# Editing a nanobody against a bacterial nucleotidyltransferase

The target, a bacterial nucleotidyltransferase or one domain of it: MKPIHTEEVQRILILLQLDAQRLMERIKKREKEYLHRFNISRTRSHFKDIFANRYEEISISTLKNISEEVIISADNFYTQADNLHWYFKQTEDMGVAAEDYCAKTICDIQAAYNTLTAFLRAEITGETE

The starting binder, a 122-residue nanobody: QVQLVESGGGSAQPGGSLRLSCAVSGSNLNARLMGWFRQAPGKQRELVARIRKSRGSTNYADSVKGRFTISRDNGWNTVYLQSNSLKPEDSAVYYCNVYVLNLPEMTVYEYWGQGTQVTVSS

Predicted complex (target, then binder):
């Protein structure tokens, strides 16, 4: 059984998996805390910390070495996370409607994350005969 | 609409074999990852085996390596799990899982089967 990628590509896939995992954890763990701070202090500065990621640092030339399904699923996941970040930057009222939107959107982000990690794990650990 | 139809489950004696099948309905599907998960009562669903369309690479849970073989038809419309040397701990509901890539929309869809019971006598 042989690994399907070079050591360098393997490390890129692992980095992407770790970055996605930490972003998902921050979104889920801190959602209520950060919405509460906005409703009390009317500040948005904490959202930048939640949505920070290293994906935007990965060059297009690096991405050419990974599969279509990983590229597309990563784009879907990070785009949905960015859409939630944009929602927080633009929304004037963070009441009940914002909480409902966040809960629904976080479920969608979780689904995109699960898809991305399924592809990443298959590509990282796959073996050929 | 995409539908997954599982078959081949049932009862077996220890050391016996079963062949599970999962037919994926739909025309022009671009399935990229197909696999089998299982869930025993009181336990979390766990990966059993996956096969990736790109290069045909496979992954197996350590508990089934050497005993189970995942495969597919030439058209990537059916995925199989040949389950040999069955043990009582292999008893579970087995679920088919498929990811389909839609390139025009740049989206991925995940599908799950309804599950098929495998029971190995203790």
């Amino acid at each position: 059984m042989k690994p399907i990628h070079t050591e360098e590509v393997q490390r890129i896939l692992i980095l992407l998996q770790l970055d996605a995992q930490r972003l998902m954890e921050r979104i889920k763990k801190r959602e209520k805390e950060y919405l509460h701070r906005f409703n009390i202090s009317r500040t948005r500065s904490h959202f930048k910390d939640i949505f920070a990621n290293r994906y935007e640092e990965i060059s297009i030339s690096t991405l050419k070495n990974i599969s279509e399904e990983v590229i597309i699923s990563a784009d879907n996941f990070y785009t949905q996370a960015d859409n939630l970040h944009w929602y927080f930057k633009q929304t004037e009222d963070m009441g009940v409607a914002a909480e409902d939107y966040c809960a629904k959107t976080i479920c969608d982000i979780q689904a995109a994350y699960n898809t991305l990690t399924a592809f990443l794990r298959a590509e990282i650990t796959g073996e050929t005969e | 609409q995409v539908q997954l139809v599982e078959s081949g489950g049932g009862s077996a004696q220890p050391g016996g074999s079963l062949r599970l099948s999962c037919a994926v309905s739909g025309s022009n599907l671009n399935a990229r990852l197909m696999g089998w998960f299982r869930q025993a009562p009181g336990k979390q669903r766990e990966l059993v085996a996956r096969i990736r369309k790109s290069r045909g690479s496979t992954n197996y849970a350590d508990s089934v390596k050497g005993r189970f073989t995942i495969s597919r038809d030439n058209g990537w419309n059916t995925v199989y799990l040949q389950s040999n040397s069955l043990k009582p701990e292999d008893s579970a509901v087995y679920y088919c899982n498929v990811y389909v890539l839609n390139l025009p929309e740049m989206t991925v869809y995940e599908y799950w089967g309804q599950g098929t019971q495998v029971t190995v006598s203790s």

The site is mostly helical. One stretch of the target presents the acidic Glu68 and Glu69 beside Ile72. Another offers a largely nonpolar face of Thr115, Ala118, Phe119 and Ala122, then continues past Glu123 and Thr125 into a C-terminal tail, near Ile4 of the N-terminus. All three of the nanobody's binding loops, CDR1 to CDR3, reach this surface. Numbering is sequential along each chain and follows no antibody scheme.

All structures and outcomes here are computed predictions, and none has been measured. Each trial edits the parent, meaning the best design up to that point.

## Where CDR1 and CDR2 meet the target

Trial 1 makes the edit R52K in CDR2 and scores far below the parent. The binder's Arg52 forms salt bridges with the target's Glu69 and Glu123 and lies against Ala122 and Glu123. With lysine, the complex cannot be modelled reliably. Positive charge alone is evidently not enough here, and lysine may lack the shape and reach to fit as arginine does.

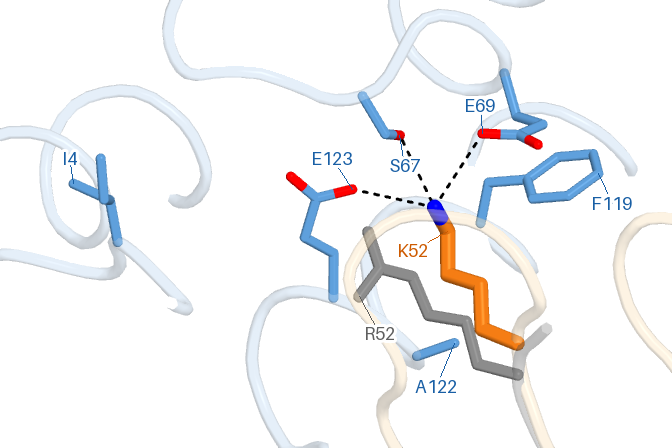
R52K, with the old side chain in gray, the new one in orange, and target residues including Glu69, Ala122 and Glu123 in blue. Dashes in these pictures mark polar contacts in a single prediction; the text follows the consensus of the predictions, so the two can differ.

With S57K, trial 2 is expected to be a much weaker binder. The small Ser57 of CDR2 nestles against Gly126 and Glu127 in the target's tail. Lysine might seem a natural partner for that glutamate, yet the variant has no dependable placement on the target. There may be too little room for a long side chain.

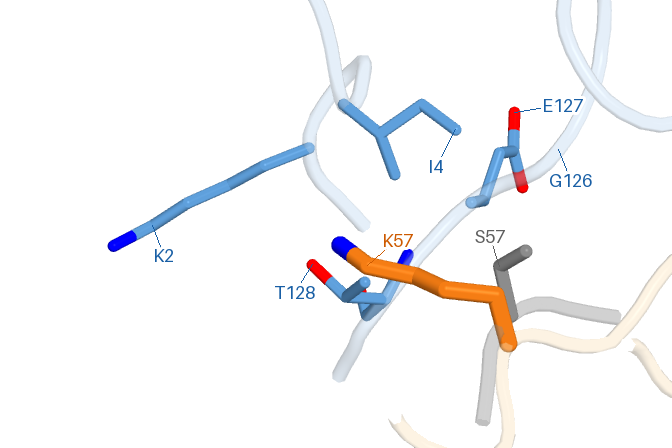
S57K laid onto the parent's pose, near the target's Ile4, Gly126 and Glu127.

Trial 3 combines R32K and L33I in CDR1 and is far inferior by the score. In the parent, Arg32 pairs with the target's Glu68 and Glu69, while Leu33 rests on Ala118, Phe119 and Ala122. Both edits preserve the general chemistry, but the binding mode becomes uncertain. This trial alone cannot assign the loss to either.

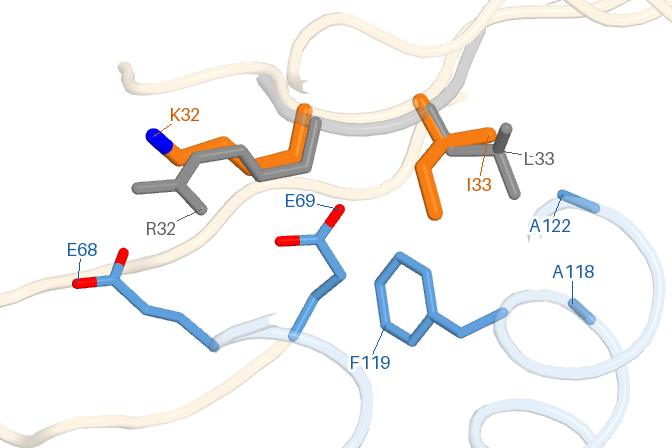
R32K and L33I laid onto the parent's pose, with the target's Glu68, Glu69, Ala118, Phe119 and Ala122.

L33I by itself, in trial 4, scores far below the parent and yields no trustworthy complex. Isoleucine is as nonpolar as leucine but branches closer to the backbone, which may spoil the fit against the target's Phe119 and its neighboring alanines. This edit is enough to account for trial 3, so the effect of R32K remains unknown.

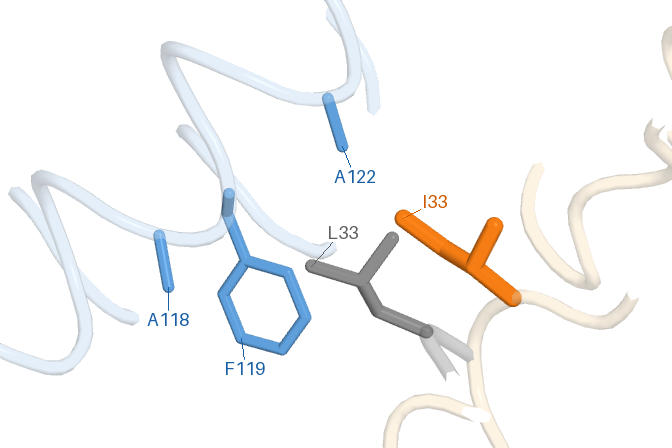
L33I beside the target's Ala118, Phe119 and Ala122.

## The Phe119 helix and its surroundings

Trial 5 pairs T58N with Y99R and is inferior by the score. In the parent, Thr58 of CDR2 makes a backbone-to-backbone hydrogen bond with the target's Glu127, and Tyr99 of CDR3 covers Thr115, Ala118 and Phe119. The variant docks differently: Asn58 has no lasting contact, and Arg99 hydrogen-bonds to the target's Thr128 and the backbone of Gly126. These polar contacts apparently do not make up for the original arrangement, though the two edits cannot be separated.

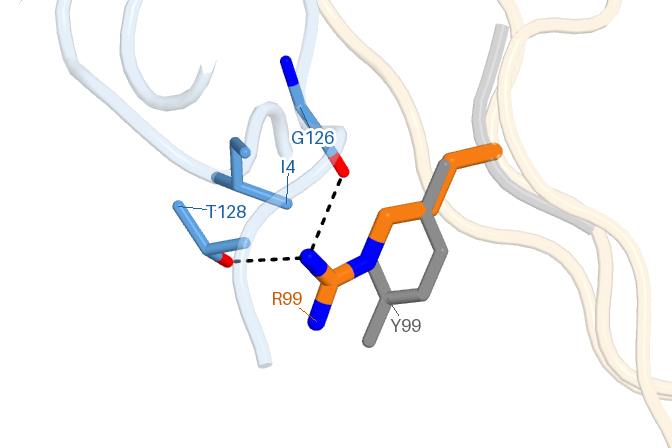
Y99R, with the old binder laid onto the new pose, near the target's Ile4, Gly126 and Thr128.

R50Y and T107Y together, in trial 6, score about level with the parent, which is retained. The binder's Arg50 lies against the target's Ala118, whereas Tyr50 only grazes it. Thr107 skims Ile72 and Asn76, and the larger Tyr107 settles onto Asn76. Elsewhere, the binder's Leu47 gains contact with the target's Arg121, and its Asn59 trades a hydrogen bond to the Thr125 backbone for one to the Arg121 backbone. Gains and losses may simply cancel.

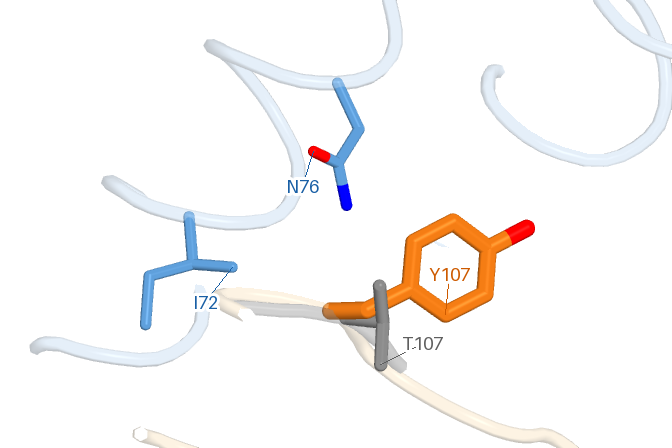
T107Y beside the target's Ile72 and Asn76.

Trial 7 introduces R52E and is expected to bind much more weakly. The edit puts a negative charge where the binder's arginine paired with the target's Glu69 and Glu123. Repulsion is a likely reason that no convincing complex emerges.

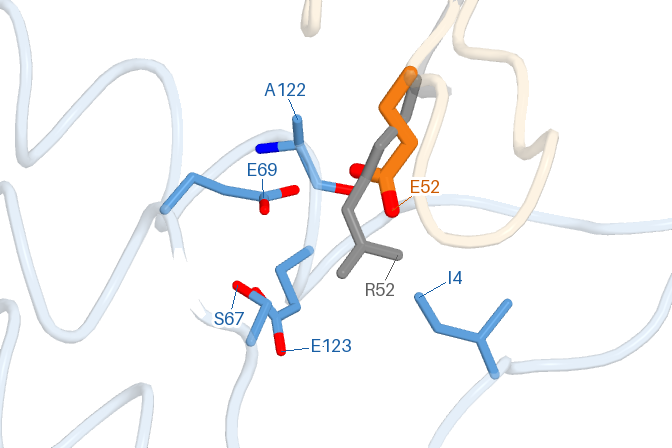
R52E laid onto the parent's pose, near the target's Glu69, Ala122 and Glu123.

Y99Q, the edit in trial 8, is far inferior by the score. Glutamine replaces the binder's broad ring over the target's Thr115, Ala118 and Phe119 with a narrower, polar side chain, and the docking becomes unreliable. That patch probably needs a flat, largely nonpolar cover.

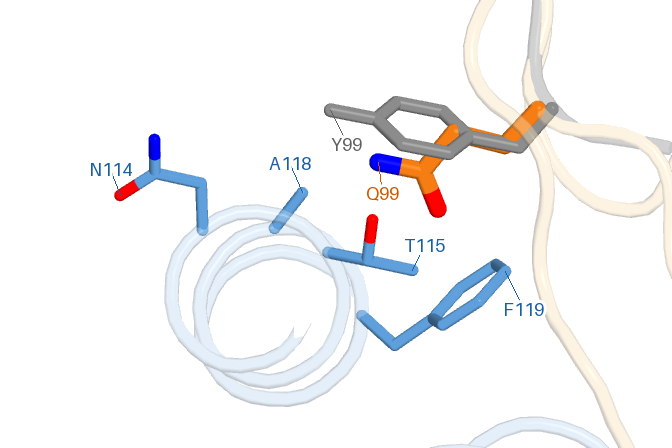
Y99Q laid onto the parent's pose, facing the target's Thr115, Ala118 and Phe119.

## CDR3 across the two helices

Trial 9 makes the edit M106L and scores above the parent. The binder's Met106 only brushes the target's Ile72 and Asn76, and Leu106 just brushes Ile72. Meanwhile, the binder's Arg55 loses its hydrogen bond to the backbone of the target's Ile4. These contacts do not explain the gain, although the less flexible leucine might help settle the loop. M106L is carried forward into the new parent.

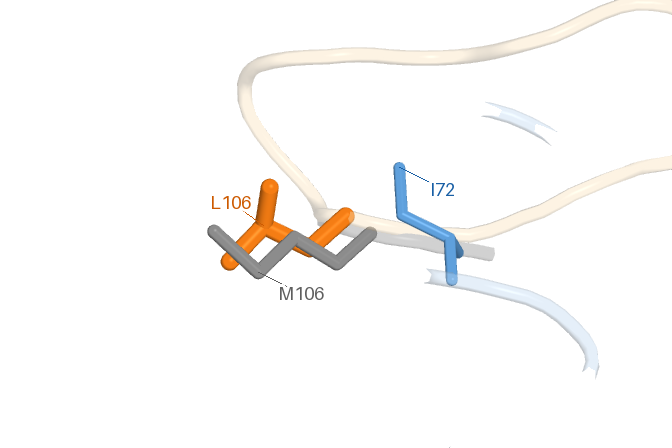
M106L beside the target's Ile72.

With Y99L, trial 10 is expected to be a much weaker binder than this parent. Leucine keeps a nonpolar side chain opposite the target's Thr115, Ala118 and Phe119, but still gives no credible binding mode. Together with the glutamine result, this suggests that the size and shape of the tyrosine matter, beyond its nonpolar character.

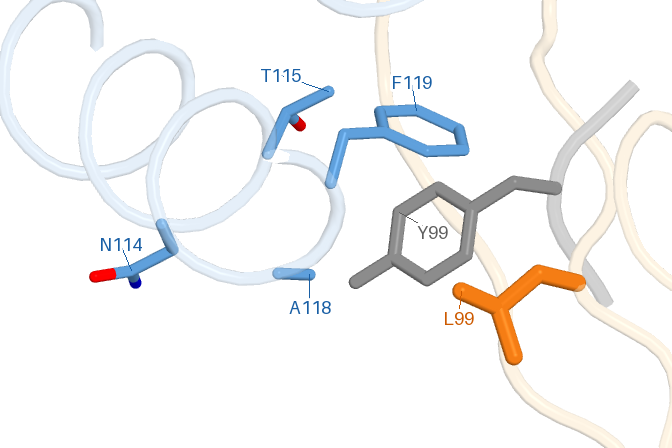
Y99L facing the target's Asn114, Thr115, Ala118 and Phe119.

Trial 11 combines L101R and L103V and scores far below the parent. The binder's Leu101 rests on the target's Ile72, and Leu103 lightly touches Glu68 and Ile72. In the variant the nanobody shifts, and neither Arg101 nor Val103 keeps a consistent contact. Losing the nonpolar support on Ile72 may contribute, but neither edit is tested alone.

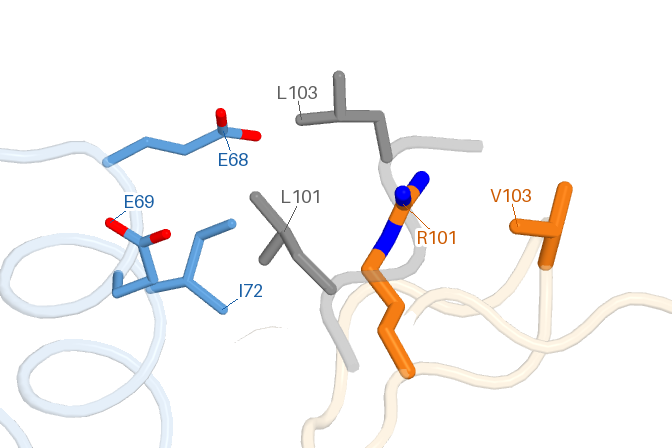
L101R and L103V near the target's Glu68, Glu69 and Ile72.

L101Y with L103R, in trial 12, is far inferior by the score. Tyr101 keeps contact with the target's Ile72 and also lies against Glu68, hydrogen-bonding to it, while Arg103 forms a salt bridge with that same glutamate. The binder's Arg32 gives up Glu68 and gains contact with Phe119, and its Arg55 regains the bond to the Ile4 backbone. The contacts do not explain so large a drop, and they show that added polar bonds need not improve a design.

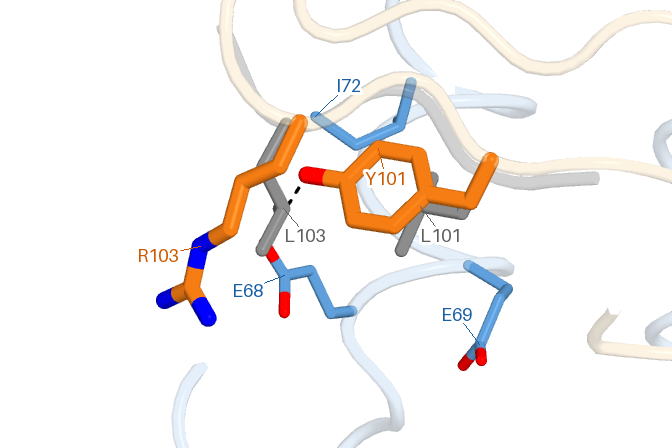
L101Y and L103R near the target's Glu68, Glu69 and Ile72.

## The acidic rim and the nonpolar face

Trial 13 tests S57E and is expected to bind much more weakly than the parent. Here the binder's Ser57 sits against the target's Ile4, Gly126 and Glu127, and glutamate leaves the placement unresolved. Repulsion from Glu127 could play a part, but since lysine also fares badly, limited space is the simpler inference.

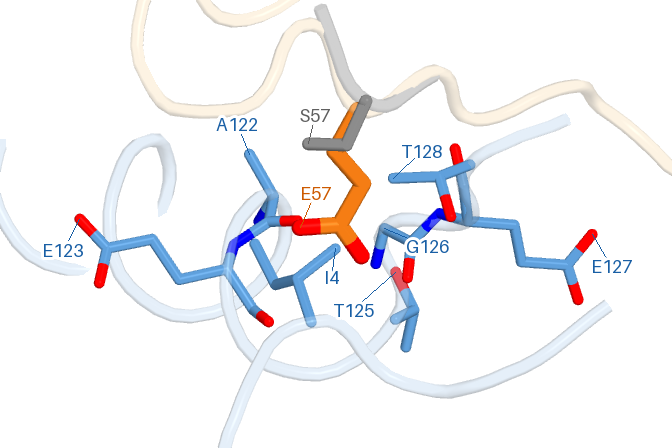
S57E laid onto the parent's pose, near the target's Ile4, Gly126 and Glu127.

Trial 14 repeats R52K, now alongside Leu106, and scores far below the parent. In this background the binder's Arg52 lies against the target's Ala122 and Glu123, with a salt bridge to the latter. Lysine again produces no reliable complex, so its poor showing holds in both backgrounds.

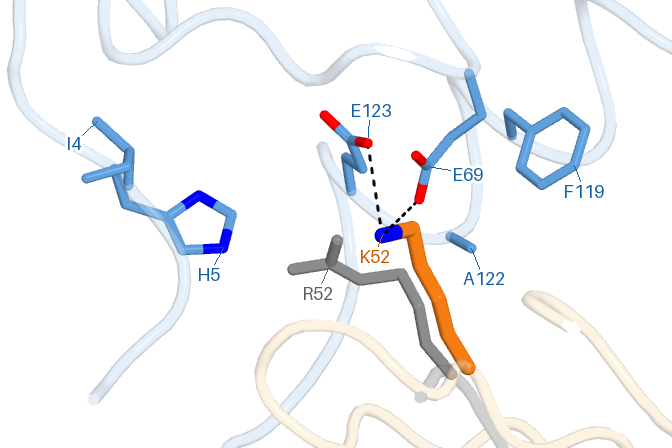
R52K near the target's Glu69, Phe119, Ala122 and Glu123.

L103R with T107R, in trial 15, is superior by the score. Where Leu103 made only glancing contact, Arg103 lies along the target's Glu68 and forms a salt bridge with it. Arg107, like the threonine before it, hardly reaches Ile72. The binder's Leu101 gains contact with Glu68, its Arg32 exchanges the Glu68 salt bridge for contact with Phe119, and its Arg55 bonds to the Ile4 backbone again.

Arginine suits this acidic edge, but neither edit can take sole credit. Arg103 makes the same salt bridge in trial 12, so the outcome seems to depend on the accompanying residues, perhaps on keeping Leu101. Both edits pass into the new parent.

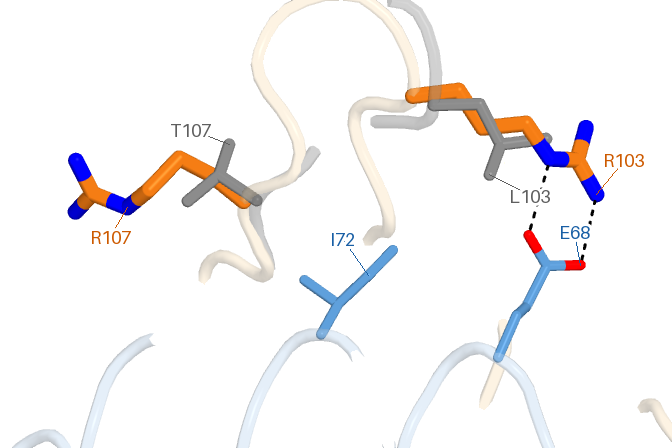
L103R and T107R beside the target's Glu68 and Ile72.

Trial 16 makes the edit R52L and is expected to be a stronger binder. In this parent, Arg52 engages just the target's Glu123, through side-chain contact and a salt bridge. Leu52 gives up the charge pair but fits against Phe119, Ala122 and Glu123. The binder's Arg55 gains contact with the target's His5 while losing its bond to the Ile4 backbone, and its Ser57 gains contact with Glu127.

Leucine probably helps by extending the nonpolar cover over Phe119 and Ala122, which lysine and glutamate are poorly suited to do. The salt bridge is therefore dispensable, at least in this background, and R52L is kept.

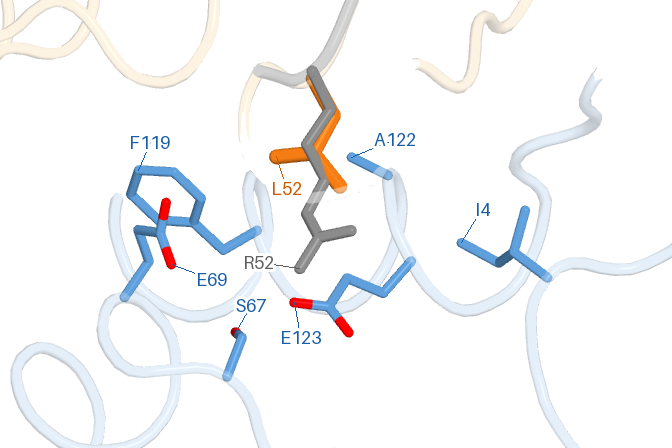
R52L near the target's Phe119, Ala122 and Glu123.

Y99R alone, in trial 17, scores far below the updated parent. The binder's Tyr99 still covers the target's Thr115, Ala118 and Phe119, and with arginine the complex cannot be placed with any certainty. A flexible, charged side chain seems no better a substitute for the ring than glutamine or leucine.

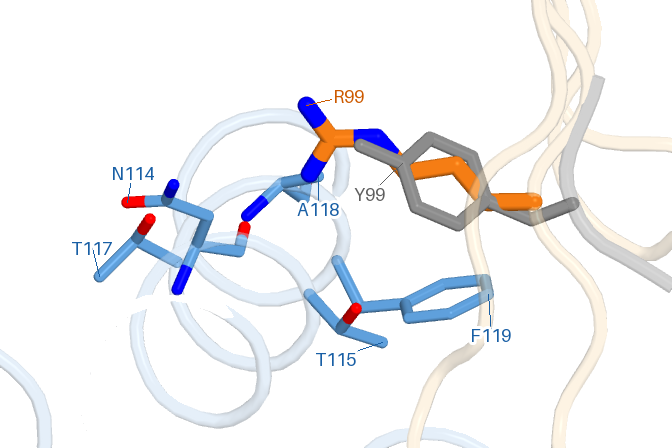
Y99R laid onto the parent's pose, facing the target's Thr115, Ala118 and Phe119.

## The interface as a whole

The best design overall comes from trial 16 and carries R52L, L103R, M106L and T107R. It scores far above the starting nanobody, and its interface is modelled with confidence.

Its sequence: QVQLVESGGGSAQPGGSLRLSCAVSGSNLNARLMGWFRQAPGKQRELVARILKSRGSTNYADSVKGRFTISRDNGWNTVYLQSNSLKPEDSAVYYCNVYVLNRPELRVYEYWGQGTQVTVSS

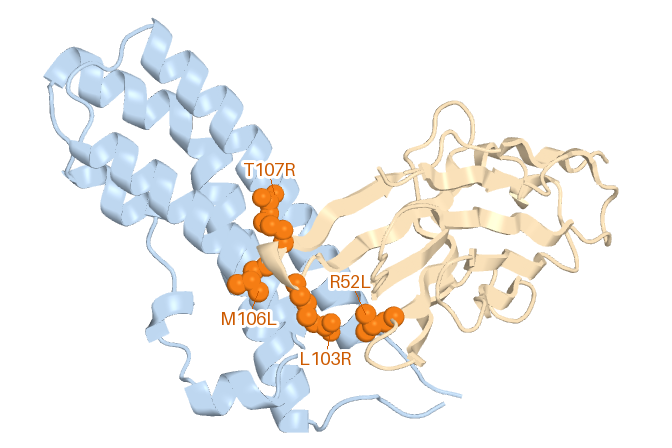
The final complex, with the target in pale blue, the binder in pale orange, and side chains that differ from the start as orange spheres.

The predictions favor a closely fitted, nonpolar cover over the target's Thr115, Ala118, Phe119 and Ala122. The binder supplies it with Leu33, Leu52, Tyr99 and Val108. Shape appears to count as much as chemistry, with leucine preferred to isoleucine at position 33 and tyrosine preferred to every replacement tried at 99.

Around that center, the favored design meets the target's glutamates with arginines: Arg32 pairs with Glu69, Arg103 with Glu68, and Arg55 with Glu123. It also keeps Leu101 beside Glu68 and carries Leu106 and Arg107, although the benefit of Leu106 is unexplained and that of Arg107 is never isolated. Along the target's tail, a small Ser57 sits beside Thr58, whose backbone bonds to that of Glu127, and Asn59, which hydrogen-bonds to Thr125.

The predictions argue against lysine or glutamate at binder positions 52 and 57, against giving up the ring at 99, and, less firmly, against replacing Leu101. A nearby glutamate is not reason enough to add a positive charge, because the side chain must also fit the surface it lies on.